# Swapping residues in a minibinder for sporulation protein YqfC

The target, YqfC from Eubacteriales: MKNPVKNRKKDVEMLADSIGIPGTSVSLPVLTLIGNKEMYIENIKSIMEYDDTCVKVLTRRGVVYIAGERLDIGYLDEDEISIKGKIIEITFD

The starting 90-residue minibinder: SPPLYKAPPFTLKQKLTKDENGEPKLPVSLTIEKSDELISEEEHEKLKEEAKKEIREAMKEVEENKELSEEEKEYNLRQLKHMILIVENQ

Folding the sequences together gives this model.
Amino acid sequence: MKNPVKNRKKDVEMLADSIGIPGTSVSLPVLTLIGNKEMYIENIKSIMEYDDTCVKVLTRRGVVYIAGERLDIGYLDEDEISIKGKIIEITFD
Amino acid sequence: SPPLYKAPPFTLKQKLTKDENGEPKLPVSLTIEKSDELISEEEHEKLKEEAKKEIREAMKEVEENKELSEEEKEYNLRQLKHMILIVENQ
């Protein structure tokens, strides 16, 4: 860690324009919605449930429950998921 | 010293959702429940392979279902392939 805390605060403020995260932005979930047809969740821990009507995603801040119809994955990697379909409800546990 | 363990149980539940004709549209639902049970890395990989085998069997059932439209088959097969990917990433 060569960068001082001041440099990371600037990075957090640029990211925080959307959600206001102090200091440790890489560990918090970031949700982006494109209407009700596609969403992205960054900084996830794992997938807890998946079918055509429900996706449950474990994050540092708890479980994010996505309910919908004909849900589908756009992509999935170790810490990010894209969900497509008709998104009806998003609940934070 | 014994190897490190992680115990993430995989559960495939029979899905009871059916189309208007009573035929299954997605034969299983994937659930991954957190567990305090410790298992070896070898047992963990075995559970992943068993889950993937069950998903592939469901894929064969979808492919052989003559009452599904080609669009319904393609959607269900894609969903099952995504379940395999989720299991692989556990």

The site centres on two stretches of the target, Ser46 to Asp52 and Arg70 to Glu78, where hydrophobic side chains sit among acidic ones. The binder's second strand pairs with the backbone of target Met48 and Tyr50, while its second helix lies across target Tyr50, Asp72 and Ile73.

All structures and effects here come from computation, not experiment. Each mutant is compared with its parent, the best design so far, and swaps are always in the binder.

## Lys75 and Ser79

Does swapping tyrosine 75 to lysine and glutamine 79 to serine make this binder stickier?

No, it is predicted to be far less sticky, with no reliable pose. In the parent, both helix residues hydrogen-bond to the backbone of target Leu71, and Gln79 also bonds to target Tyr50. Serine may be too short for those bonds, and lysine lacks a ring to pack with.

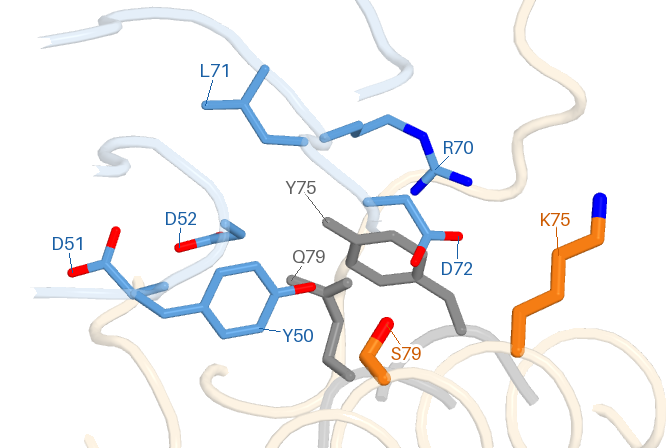
Lys75 and Ser79 are laid onto the parent's pose near target Tyr50 and Leu71, with old side chains gray, new ones orange and target residues blue. Dashes in these pictures mark polar contacts in a single prediction; the text counts only contacts that most of the models share.

## Ala29 and Val86

What's the likely effect of serine 29 to alanine with isoleucine 86 to valine?

Likely a large loss in binding, and the complex becomes uncertain. Alanine cannot keep the strand's side-chain hydrogen bond to target Asp51. On the helix, the smaller valine may underfill the space against target Ile47, Tyr50 and Ile73.

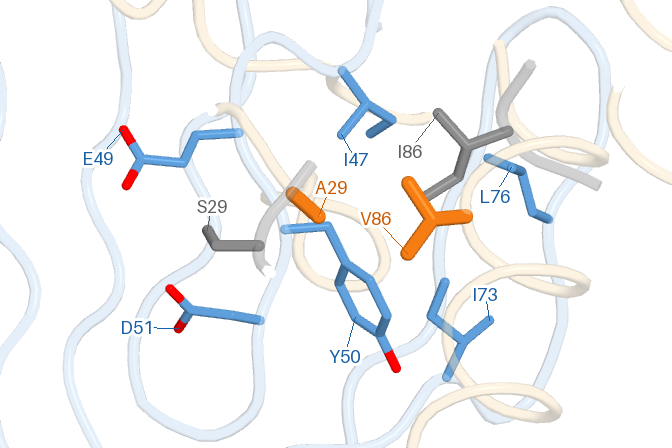
Ala29 and Val86 are overlaid on the parent's pose near target Ile47, Tyr50 and Asp51.

## Phe26, Val30 and Phe34

Do leucine 26 to phenylalanine, leucine 30 to valine and lysine 34 to phenylalanine improve binding?

No, predicted binding is much worse. The parent's Leu26 rests against target Asp51 and Asp52, Leu30 pairs with target Tyr50, and Lys34 grazes target Leu58. The new rings may crowd the loop and strand, but there is no dependable structure to check.

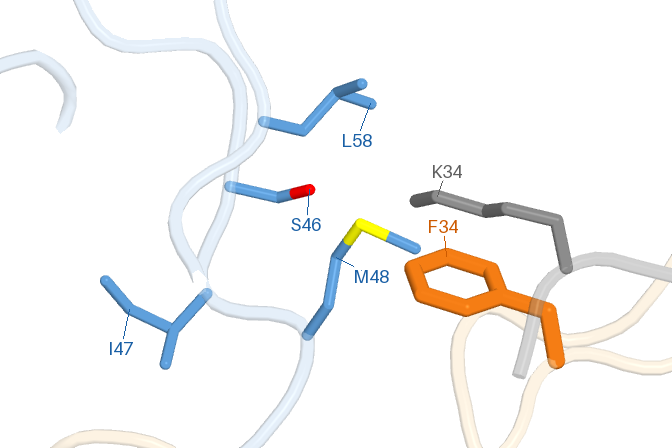
Phe34 is placed on the parent's pose near target Ser46 and Leu58.

## Glu78 and Met86

Is arginine 78 to glutamate with isoleucine 86 to methionine harmful or helpful?

Very harmful, apparently: the model finds no convincing complex. Arg78 forms a salt bridge with target Asp72, which glutamate would probably repel. Flexible methionine may also fit the hydrophobic patch less snugly than Ile86.

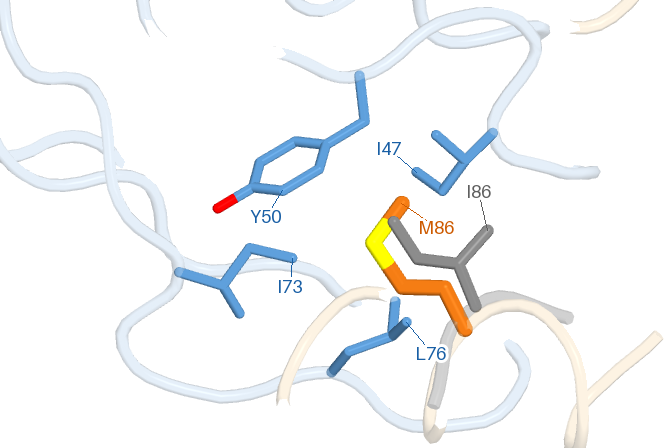
Met86 is overlaid on the parent's pose among target Ile47, Tyr50 and Ile73.

## Lys30, Arg79 and Arg85

Does the mutant with leucine 30 to lysine, glutamine 79 to arginine and leucine 85 to arginine gain or lose affinity?

It loses much of its predicted affinity and cannot be placed reliably. The parent's Leu30 and Gln79 meet target Tyr50, and Leu85 meets target Leu76. Three long, charged side chains may be hard to accommodate there, despite the nearby acids.

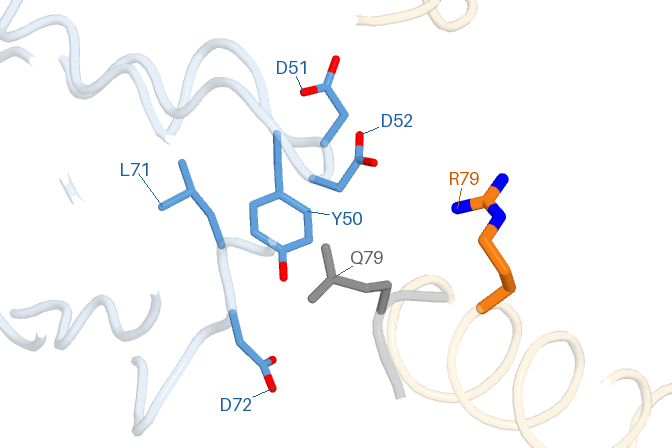
Arg79 is placed on the parent's pose near target Tyr50 and Asp72.

## Leu79 and Asn82

Do glutamine 79 to leucine and histidine 82 to asparagine make the binder stickier?

Yes, stickier by prediction, and this mutant becomes the parent. Leu79 gives up glutamine's hydrogen bonds and nestles against target Tyr50 and Asp52. Asn82 keeps histidine's bond to target Asp72 and adds one to target Tyr50. The pair seems to divide the work, with leucine covering the ring and asparagine taking over the polar contact. Elsewhere, Ile86 and Asn89 reach target Leu76, while Leu26 loses its packing.

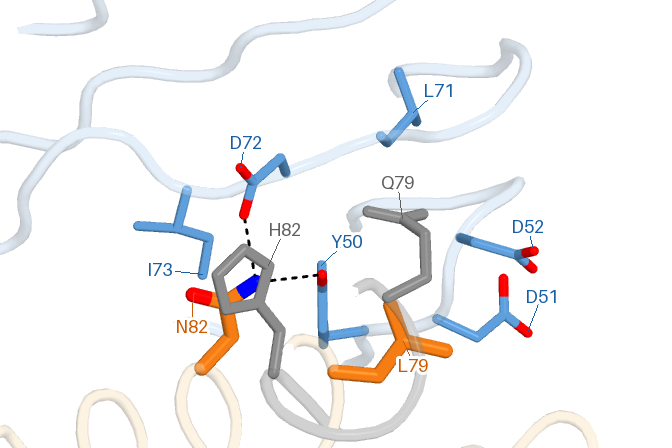
Leu79 and Asn82 appear with target Tyr50, Asp52 and Asp72.

## Gly30, Trp85 and Phe89

What's the likely effect of leucine 30 to glycine, leucine 85 to tryptophan and asparagine 89 to phenylalanine?

Likely a loss in binding. Both new rings cover more surface around target Leu76, but Gly30 loses the backbone bond to target Tyr50. Glycine's flexibility may loosen the strand enough to outweigh the added packing.

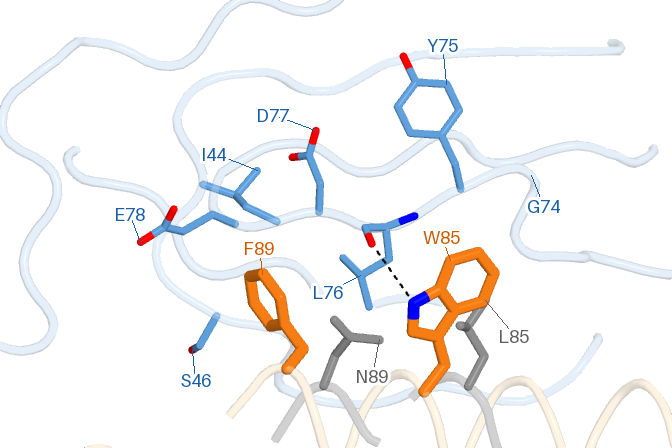
Trp85 and Phe89 appear with target Tyr75, Leu76 and Asp77.

## Pro30 and Leu78

Do leucine 30 to proline and arginine 78 to leucine improve binding?

No, they make modelled binding far worse and leave the pose unresolved. Proline has no backbone NH and probably disrupts strand pairing with target Tyr50. Leucine cannot replace the salt bridge to target Asp72.

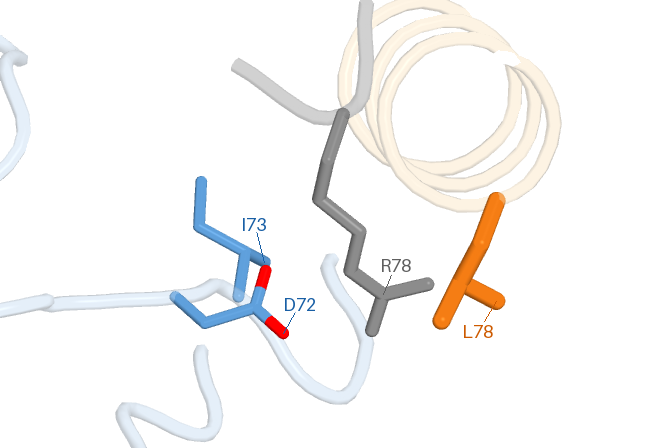
Leu78 is overlaid on the parent's pose beside target Asp72 and Ile73.

## Trp30 and Arg75

Is leucine 30 to tryptophan with tyrosine 75 to arginine harmful or helpful?

Very harmful, the prediction suggests. Arg75 trades tyrosine's packing and hydrogen bond with target Asp52 for a salt bridge. Meanwhile, Trp30 loses the backbone bond to target Tyr50, and Arg78 loses its bridge to target Asp72. One new charge pair apparently cannot compensate.

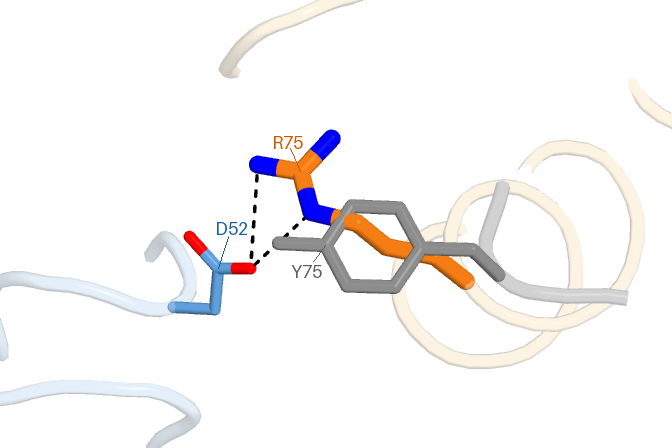
Arg75 appears beside target Asp52, with the parent laid onto the new pose.

## Arg75, Thr86 and Met90

Is affinity gained or lost with tyrosine 75 to arginine, isoleucine 86 to threonine and glutamine 90 to methionine?

Predicted affinity falls sharply, and no trustworthy pose emerges. Threonine brings a polar group to the hydrophobic patch that Ile86 covers. Methionine lacks the amide that presumably bonds Gln90 to the backbone of target Ile47, and arginine removes the ring beside target Asp52. Any of these could contribute.

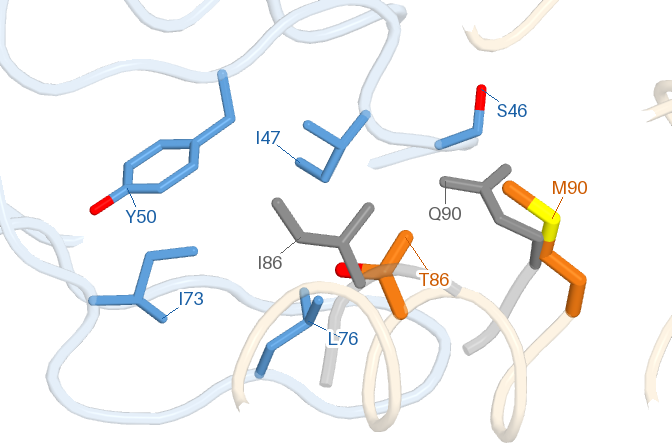
Thr86 and Met90 are placed on the parent's pose near target Ile47 and Tyr50.

## Arg34 and Tyr79

Do lysine 34 to arginine and leucine 79 to tyrosine make the binder stickier?

No, it is expected to be less sticky. Arg34 drops lysine's hydrogen bond to target Ser46, while Tyr79 adds bonds to the backbone of target Arg70 and Leu71. The lost bond or the ring's bulk may cancel those gains, though the contacts do not settle it.

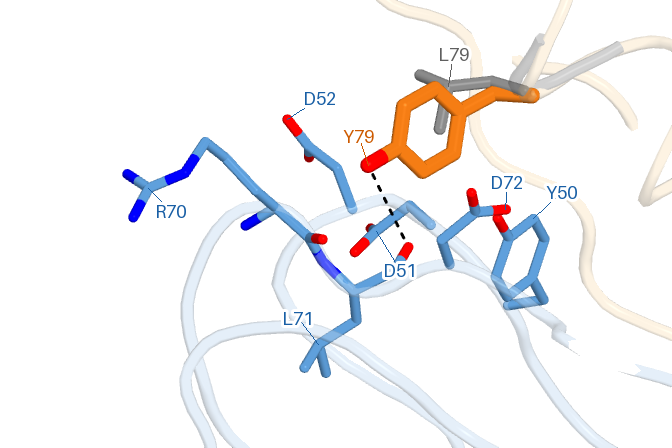
Tyr79 appears with target Tyr50, Arg70 and Leu71.

## Lys7 and Val31

What's the likely effect of alanine 7 to lysine with threonine 31 to valine?

Likely a gain in binding, and both swaps carry forward. Thr31 only brushes the target, whereas Val31 sits against target Glu49. Valine favors strands and may steady this one. Position 7 makes no lasting contact either way, so its share is unclear.

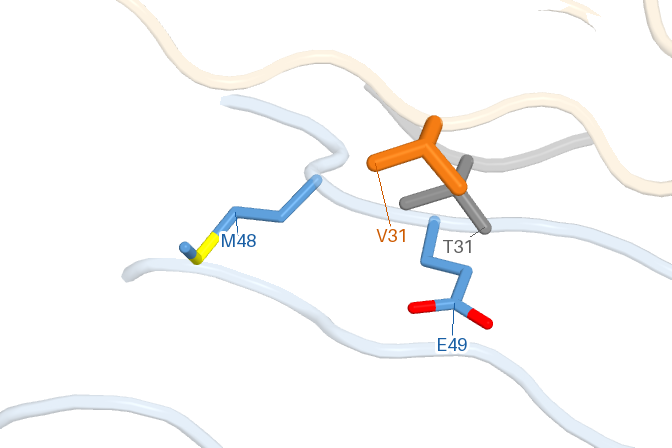
Val31 appears with target Met48 and Glu49, with the parent laid onto the new pose.

## Met30, Met38 and Ile79

Do leucine 30 to methionine, leucine 38 to methionine and leucine 79 to isoleucine improve binding?

No, computed binding is far worse. Met30 keeps the strand pairing, Ile79 still meets target Tyr50 and Asp52, and position 38 stays out of steady contact. Only Tyr75's packing against target Arg70 disappears, which hardly explains so large a drop.

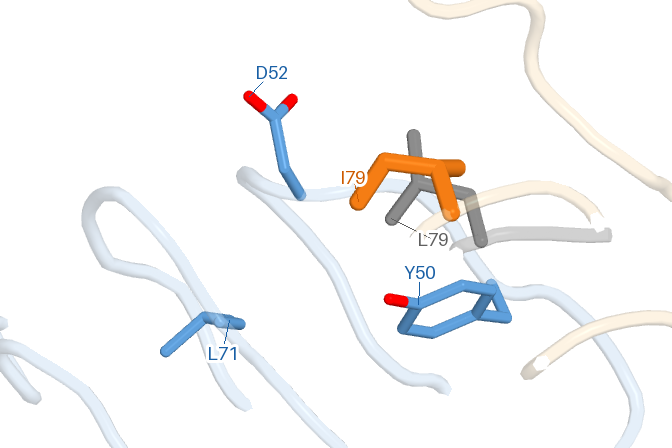
Ile79 appears with target Tyr50, Asp52 and Leu71.

## Val32 and Arg85

Is isoleucine 32 to valine with leucine 85 to arginine harmful or helpful?

Harmful, apparently, to predicted binding. Val32 retains isoleucine's contacts with target Met48. Arg85 exchanges packing against target Leu76 for bonds to the backbone of target Ile73 and Gly74, and Ile86 loses touch with target Ile73 and Leu76. Either the thinner helix packing or the smaller strand residue could be responsible.

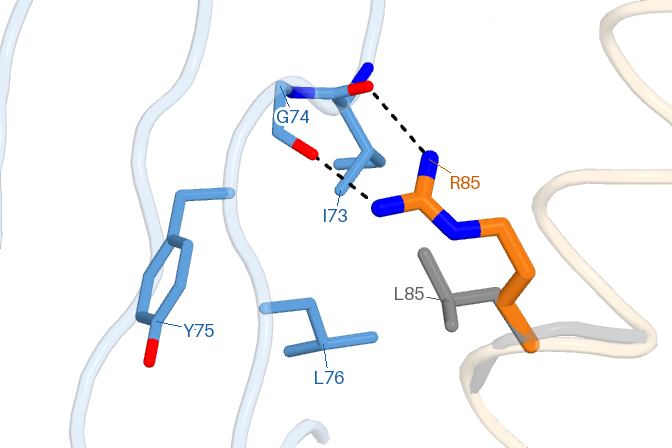
Arg85 appears with target Ile73, Gly74 and Leu76.

## Lys9, Pro28 and Arg85

Does the mutant with proline 9 to lysine, valine 28 to proline and leucine 85 to arginine gain or lose affinity?

It gains predicted affinity and becomes the parent. Arg85 makes the same bonds as in the previous mutant, at the same cost to Ile86. Position 9 still has no steady contact, and position 28 still only skims target Asp51. The contacts therefore don't explain the reversal: Val32 may be the earlier problem, or Lys9 and Pro28 may help through the fold.

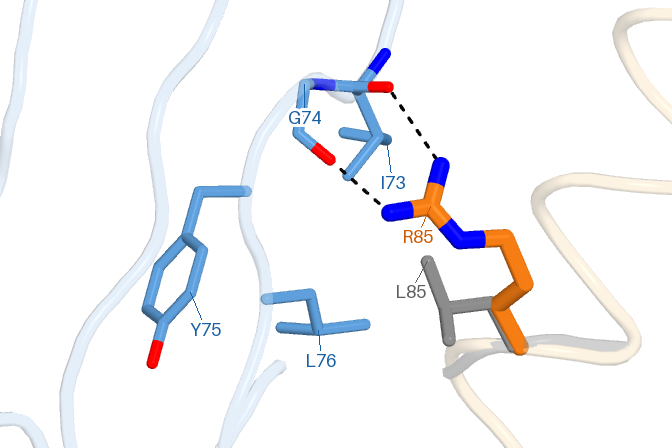
Arg85 appears alongside target Ile73 through Leu76.

## Asn27, Ile31 and Leu90

Do proline 27 to asparagine, valine 31 to isoleucine and glutamine 90 to leucine make the binder stickier?

No, it is modelled as about equally sticky, so the parent stays. Asn27 gains a hydrogen bond to target Asp52, Leu90 loses one to the backbone of target Ile47, and Ile31 meets target Glu49 as valine does. The changes may simply offset each other.

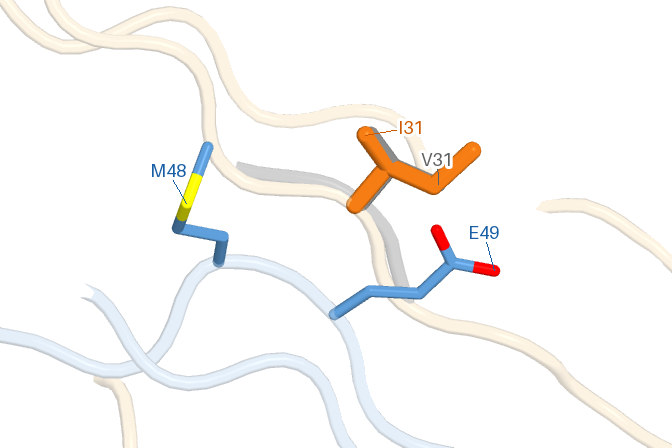
Ile31 appears with target Met48 and Glu49.

## Which design comes out ahead?

The best is the mutant that adds Lys9, Pro28 and Arg85 to the inherited Lys7, Val31, Leu79 and Asn82. It is predicted to bind far better than the start, with a confidently modelled interface.

Its sequence: SPPLYKKPKFTLKQKLTKDENGEPKLPPSLVIEKSDELISEEEHEKLKEEAKKEIREAMKEVEENKELSEEEKEYNLRLLKNMIRIVENQ

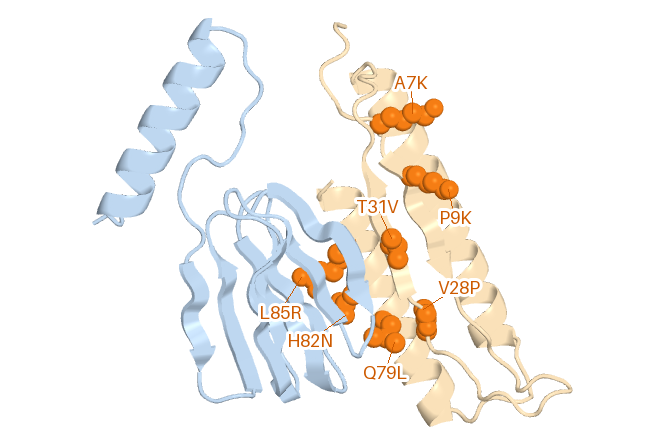
The final complex shows the target in pale blue, the binder in pale orange and the changed side chains as orange spheres.

## What does this target want from a binder?

The predictions favor a paired strand and a closely fitted helix, although swaps always come in groups here, so individual roles are inferred. On the strand, Leu30 and Ile32 hold the backbone of target Tyr50 and Met48, Val31 supplies packing, and Ser29 offers a hydrogen bond to target Asp51.

On the helix, they favor hydrophobic Leu79, Met83 and Ile86 around target Tyr50, with the small amide of Asn82 linking that residue to target Asp72. Tyr75 and positively charged Arg78 serve target Asp52 and Asp72, respectively. Toward the binder's end, polar Arg85, Asn89 and Gln90 bond to the target's backbone.

The predictions argue against replacing Leu30, Tyr75, Arg78 or Ile86, since every mutant that does so fares worse. They also give no support to adding bulky rings for extra contact, especially at the expense of the strand pairing.